# Side-chain replacements in a nanobody directed at an Arcanobacterium PTS IIB component

The target was the N-acetylglucosamine-specific IIB component of the PTS system from Arcanobacterium.

Target sequence: MKLFADEVVLGLGGRDNVLEVTPAYTRIRVEVASLALVNEDLLRAAGAIGIVRQKGHVHLIIGSQANELAEQLSASCVSLRTDSRSLR

Starting nanobody, numbered sequentially along the chain: QVQLQESGGGLVQPGGSLRLSCAASGFTFSDRFMYWVRQAPEKGLEWVSTILPSGDETYYKDSVKGRFTVSRDNAKNTLYLQMNSLKPEDAAQYYCATRDYEYVNGELYRGQGTQVTVSS

Predicted complex (target, then binder):
């Protein structure tokens, strides 16, 4: 296993900073409340191959684990909030 | 070749403490992020802690924050985990680990581990 969802969440600024997670092949798109809380050094340490910041979201290049990681992040950050949906 | 050797595990009661050590060789220890990960029976590998190469920043899984302290001694090529206020859910095989981003996909390398058992 290359990446741990708990470490990735910390690198994304914590559960409350993660609003939505969408996998796409080898990447995940993460909508965040604040880009300022995103810790790129920790995300790289957690195993992200690449990190791209854009308006209101960050793209992480993950590789083959992208779908599994997105499910784990959605379960811990999005699905646990009473007013959030993780389905697409 | 990366070599990691964990030690310091054992049997403790709930609320007890243990200090784990990890001797590292075969790579430039002071240049690497280092990790503690653990695995309980019937469970997958779980991230516990990360420490920067310098030792200046440390990160923890929420359930261990405030109870566990990771540290490193770069002169001795040694990683440590001080575990206080141990709970039954902390019982696991503990591994120190590192990644090699220059070689292959950031693959996680770990030692053989040391067993931590927590029982009343």

All structures and binding effects described here were inferred by computation and were not measured.

## 1. Candidate Y59D

The binder's Tyr59, in CDR2, lay against target Leu10 and Leu42 and hydrogen-bonded to Asn39. Its replacement by aspartate was predicted to be strongly deleterious. No reliable binding pose emerged, plausibly because a short, charged side chain was a poor partner for the leucines.

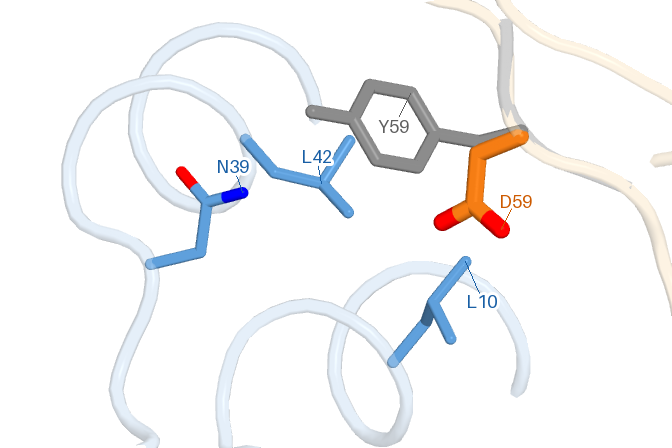
Y59D laid onto the incumbent's pose, with the old side chain in gray, the new one in orange and target Leu10, Asn39 and Leu42 in blue. Here and below, any dashes link polar atoms that lie close in one sampled model; the text counts only contacts that most of the models share.

## 2. Candidate Y35R

Arginine replaced Tyr35 of CDR1, which rested on target Ala45 and hydrogen-bonded to its backbone. The predicted effect was severely deleterious. The complex could not be modelled with confidence, suggesting that a flexible cation could not reproduce the ring's combination of packing and a well-placed hydroxyl.

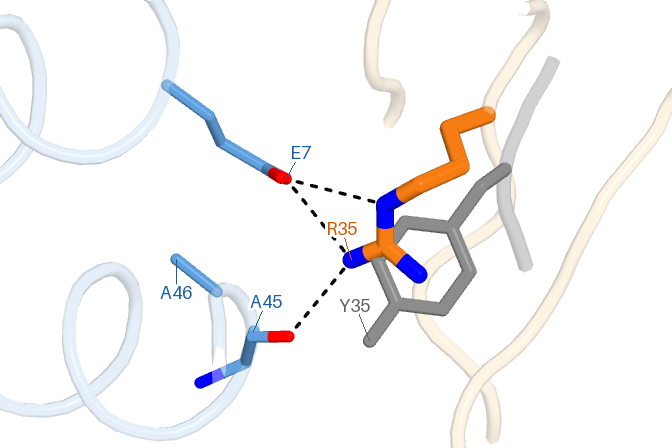
Y35R with target Glu7, Ala45 and Ala46.

## 3. Candidate F33Y/E57Q

This candidate altered Phe33 in CDR1, which contacted target Ala45, and Glu57 in CDR2, which had no persistent target contact. Together the replacements were predicted to be highly beneficial, and the candidate became the incumbent.

Tyr33 remained against Ala45, while Gln57 grazed target Asp41. The added hydroxyl may have suited a partly exposed site, and the amide may have eased repulsion from Asp41, but this comparison could not separate their contributions.

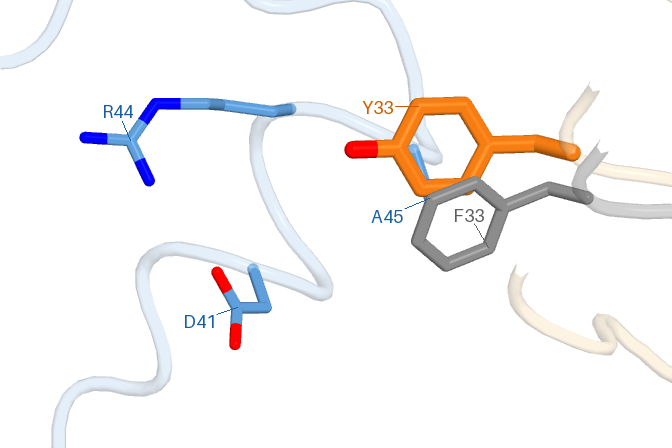
F33Y with target Asp41, Arg44 and Ala45.

## 4. Candidate Y59M

Methionine took the place of Tyr59, the binder's link to target Leu10, Leu42 and Asn39. This was predicted to be deleterious. The nanobody adopted a different pose, with Met59 against target Pro23, Ala70 and Glu71. Hydrophobic character alone was apparently insufficient to hold the original arrangement.

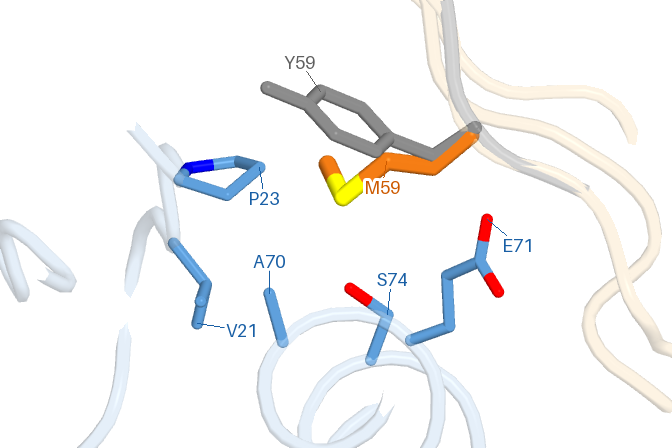
Y59M with the old binder laid onto the new pose, near target Val21, Pro23, Ala70, Glu71 and Ser74.

## 5. Candidate R99V

In the incumbent, Arg99 of CDR3 hydrogen-bonded to the backbone of target Lys2, Ala45 and Ala46 and lay against Gly47. Valine here was predicted to be strongly deleterious. No dependable pose was found, probably because valine lacked both the reach and the side-chain donors to engage those backbone groups.

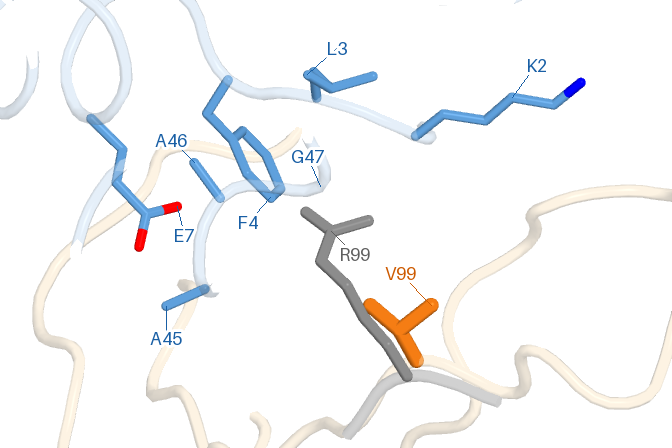
R99V laid onto the incumbent's pose, with target Lys2, Leu3, Phe4, Glu7, Ala45, Ala46 and Gly47.

## 6. Candidate R99E

The same arginine, bridging the target backbone at Lys2, Ala45 and Ala46, was changed to glutamate. A severely deleterious effect was predicted, and the binder's placement became uncertain. Glutamate's carboxylate cannot donate hydrogen bonds to backbone carbonyls. Taken with valine, it suggested that the site needed a long donor and that polarity alone would not do.

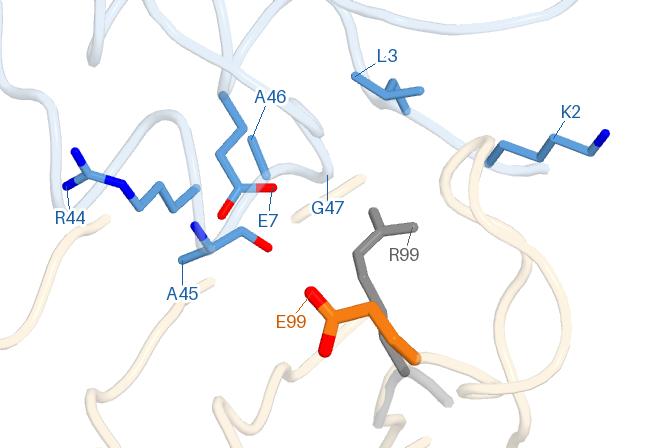
R99E laid onto the incumbent's pose, with target Lys2, Leu3, Glu7 and Arg44 through Gly47.

## 7. Candidate Y59D

Aspartate was introduced on the F33Y/E57Q background, where Tyr59 still met target Leu10, Leu42 and Asn39. The replacement was again predicted to be strongly deleterious and yielded no trustworthy pose. The gains made elsewhere evidently did not compensate for losing this tyrosine.

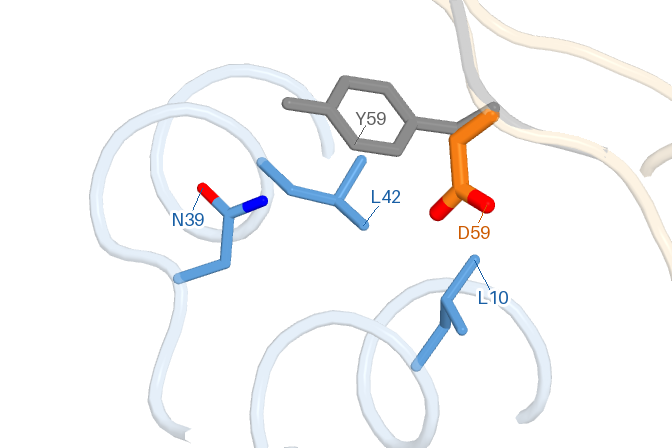
Y59D laid onto the incumbent's pose, beside target Leu10, Asn39 and Leu42.

## 8. Candidate Y59F

Phenylalanine preserved the ring with which Tyr59 covered target Leu10 and Leu42, and omitted the hydroxyl that bonded to Asn39. The change was predicted to be deleterious, though less so than aspartate. Phe59 kept the leucine contacts without the hydrogen bond, implying that the hydroxyl made a contribution of its own.

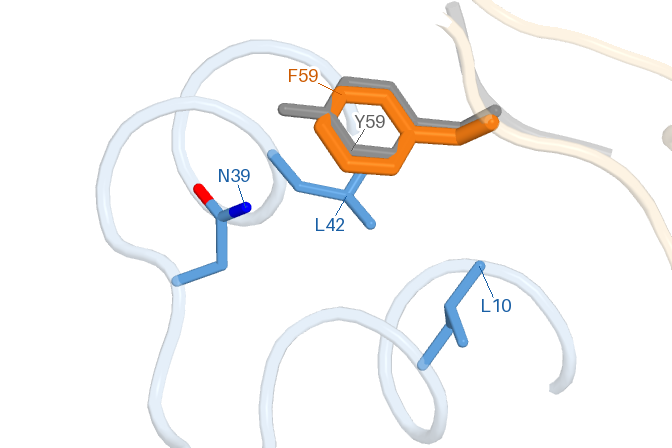
Y59F with target Leu10, Asn39 and Leu42.

## 9. Candidate Y59L

Leucine was placed where the binder's Tyr59 had contacted target Leu10, Leu42 and Asn39. Its predicted effect was highly deleterious, with no well-defined pose. Comparison with phenylalanine suggested that a broad, flat ring suited this patch better than a branched aliphatic group.

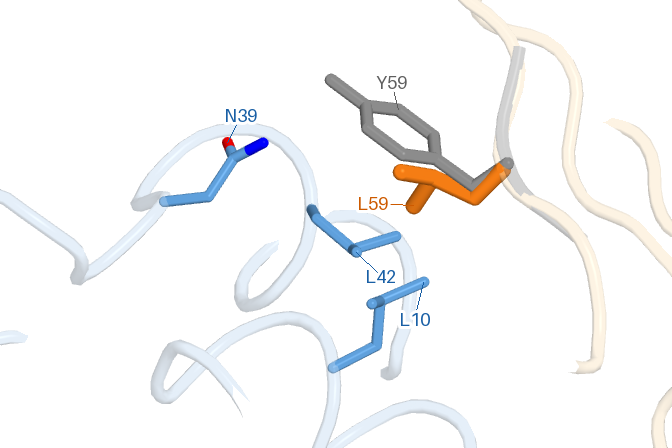
Y59L laid onto the incumbent's pose, beside target Leu10, Asn39 and Leu42.

## 10. Candidate P53S

Serine replaced Pro53, a CDR2 residue with no sustained target contact. This was predicted to be beneficial, and P53S joined F33Y/E57Q in the incumbent. Ser53 made no lasting contact either, so the contacts did not explain the gain. Releasing proline's backbone constraint may have let the loop settle more favorably.

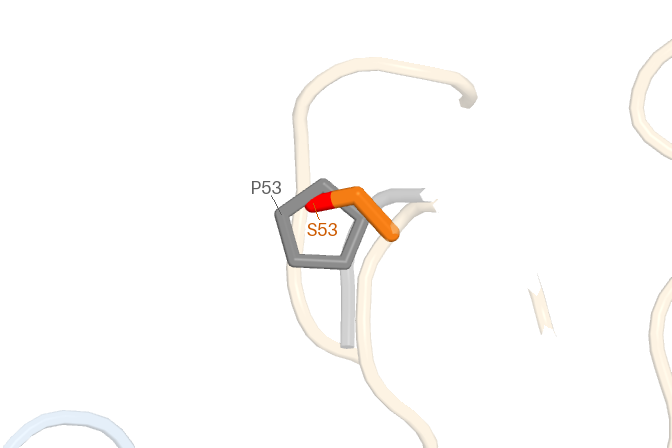
P53S, with no target residue near enough to be drawn.

## 11. Candidate Y33V

The binder's Tyr33, resting on target Ala45, was exchanged for valine. The prediction was strongly deleterious. Val33 still touched Ala45, and binder Arg99 gained packing against target Ala46, so no lost contact accounted for the result. A small, branched side chain may simply have covered the surface less well than a ring.

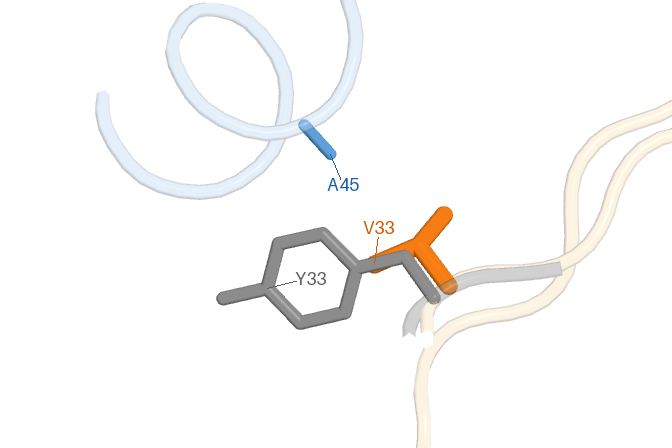
Y33V with target Ala45.

## 12. Candidate Y33F

This replacement returned Tyr33, the neighbor of target Ala45, to the original phenylalanine. The reversion was predicted to be deleterious. Phe33 retained the Ala45 contact, while framework Trp47 lost its packing against target Leu10.

With only the hydroxyl removed, the comparison supported a role for F33Y in the gain of candidate 3. No hydrogen bond from Tyr33 to the target was identified, so the hydroxyl may have acted indirectly on how the binder sat.

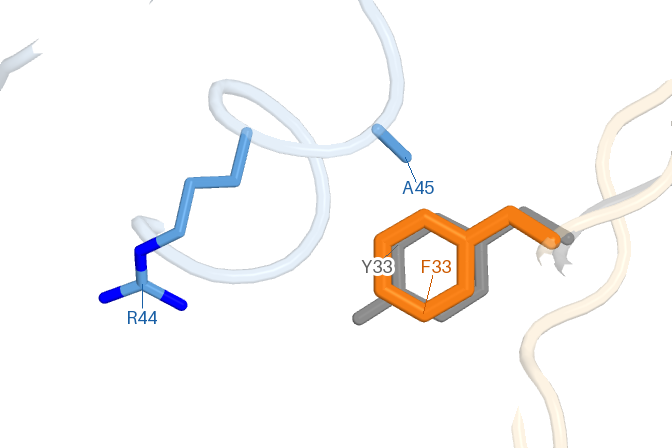
Y33F with target Arg44 and Ala45.

## 13. Candidate Y59L

In the incumbent carrying Ser53, leucine replaced Tyr59 opposite target Leu10, Leu42 and Asn39. It was once more predicted to be severely deleterious. This time a pose was obtained: Leu59 touched both leucines but made no bond to Asn39, and binder Arg99 gained contact with target Gly47. Reaching the hydrophobic patch was seemingly no substitute for the ring and its hydroxyl.

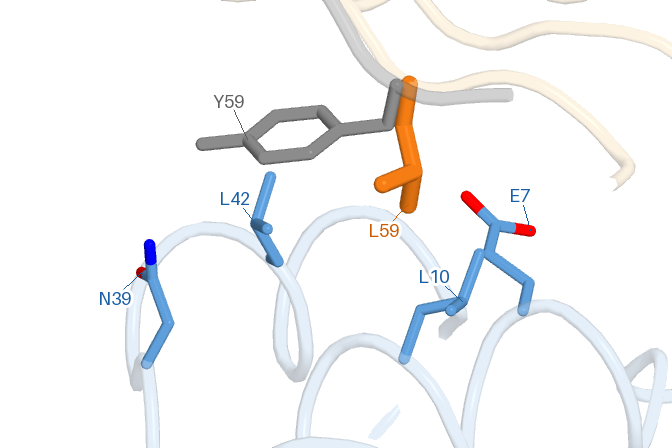
Y59L with target Glu7, Leu10, Asn39 and Leu42.

## 14. Candidate Y33H/Y35I

Histidine and isoleucine replaced the CDR1 tyrosines that lay against target Ala45, of which Tyr35 also bonded to its backbone. The pair was predicted to be strongly deleterious, and no credible pose remained. Reduced aromatic coverage and loss of the hydrogen bond were likely causes, although neither replacement could be blamed individually.

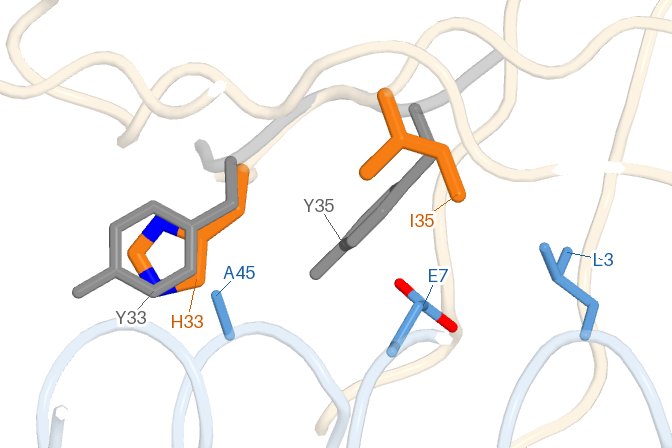
Y33H/Y35I with target Leu3, Glu7 and Ala45.

## 15. Candidate Y101F

Tyr101 of CDR3 had bonded to the backbone of target Arg44 in the starting design, but in the incumbent it only brushed Ala45. Phenylalanine was predicted to be beneficial here and was carried forward.

Phe101 packed against Ala45, and binder Thr50 gained contact with target Leu42. Removing a hydroxyl that no longer had a target partner may have allowed the ring to sit closer.

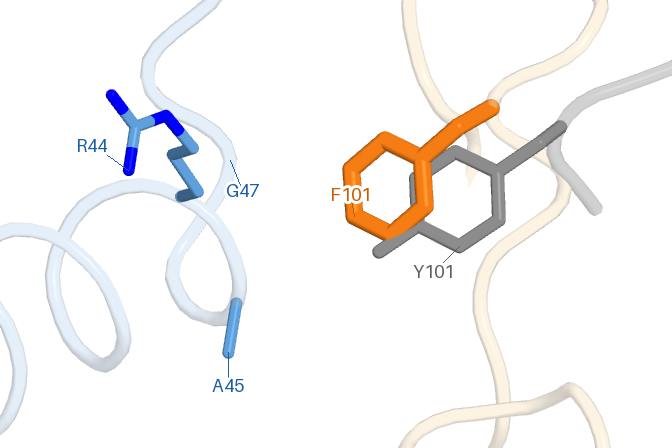
Y101F with target Arg44, Ala45 and Gly47.

## 16. Candidate V104F/N105E

These replacements affected Val104, which lightly touched target Ile49, and Asn105, which had no stable target contact, both in CDR3. Their combined effect was predicted to be neutral, and the incumbent was retained. Phe104 made no persistent contact, whereas Glu105 formed a backbone hydrogen bond with target Lys2. The changes may have offset each other, or each may have mattered little.

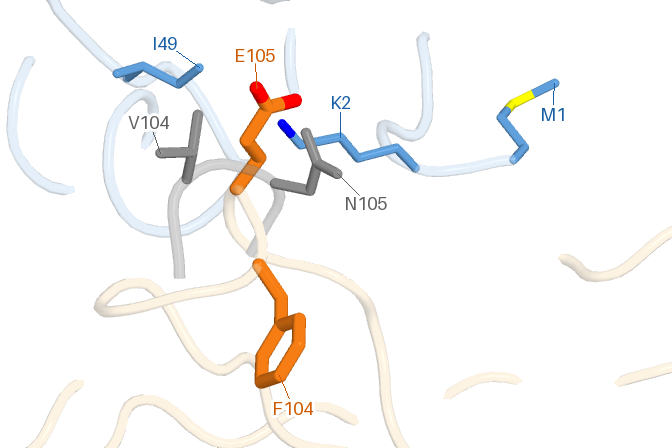
V104F/N105E with target Met1, Lys2 and Ile49.

## The final design and the target's preferences

The best design was candidate 15, carrying F33Y/P53S/E57Q/Y101F, a combination predicted to be highly beneficial relative to the start. Its interface was modelled with confidence.

Final sequence: QVQLQESGGGLVQPGGSLRLSCAASGFTFSDRYMYWVRQAPEKGLEWVSTILSSGDQTYYKDSVKGRFTVSRDNAKNTLYLQMNSLKPEDAAQYYCATRDFEYVNGELYRGQGTQVTVSS

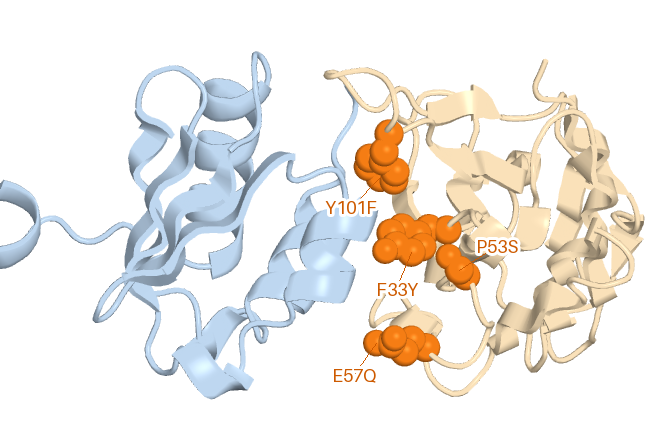
The final complex, with the target in pale blue, the binder in pale orange and the side chains that differ from the start as orange spheres.

The predictions favored aromatic binder residues around target Ala45: tyrosine at 33 and 35, and phenylalanine at 101. At 59 they favored tyrosine, whose ring covered target Leu10 and Leu42 while its hydroxyl reached Asn39. At 99 they favored arginine, a long donor that bonded to the backbone of target Lys2 and Ala46 in the final model. Serine was preferred to proline at 53, whereas Gln57 was never assessed alone.

Other binder positions supported the modelled interface but were not varied. Val37, Leu45, Trp47 and Leu108 surrounded target Phe4, Trp47 and Thr50 hydrogen-bonded to target Glu7, and Lys61 formed a salt bridge with target Asp6, which also lay near the like-charged binder Glu46.

The predictions argued against non-aromatic residues at 59, valine or glutamate at 99, arginine at 35, valine at 33, and Y33H/Y35I as a pair. They also favored judging each tyrosine hydroxyl by its surroundings: it was better kept at 33 and 59, and better removed at 101.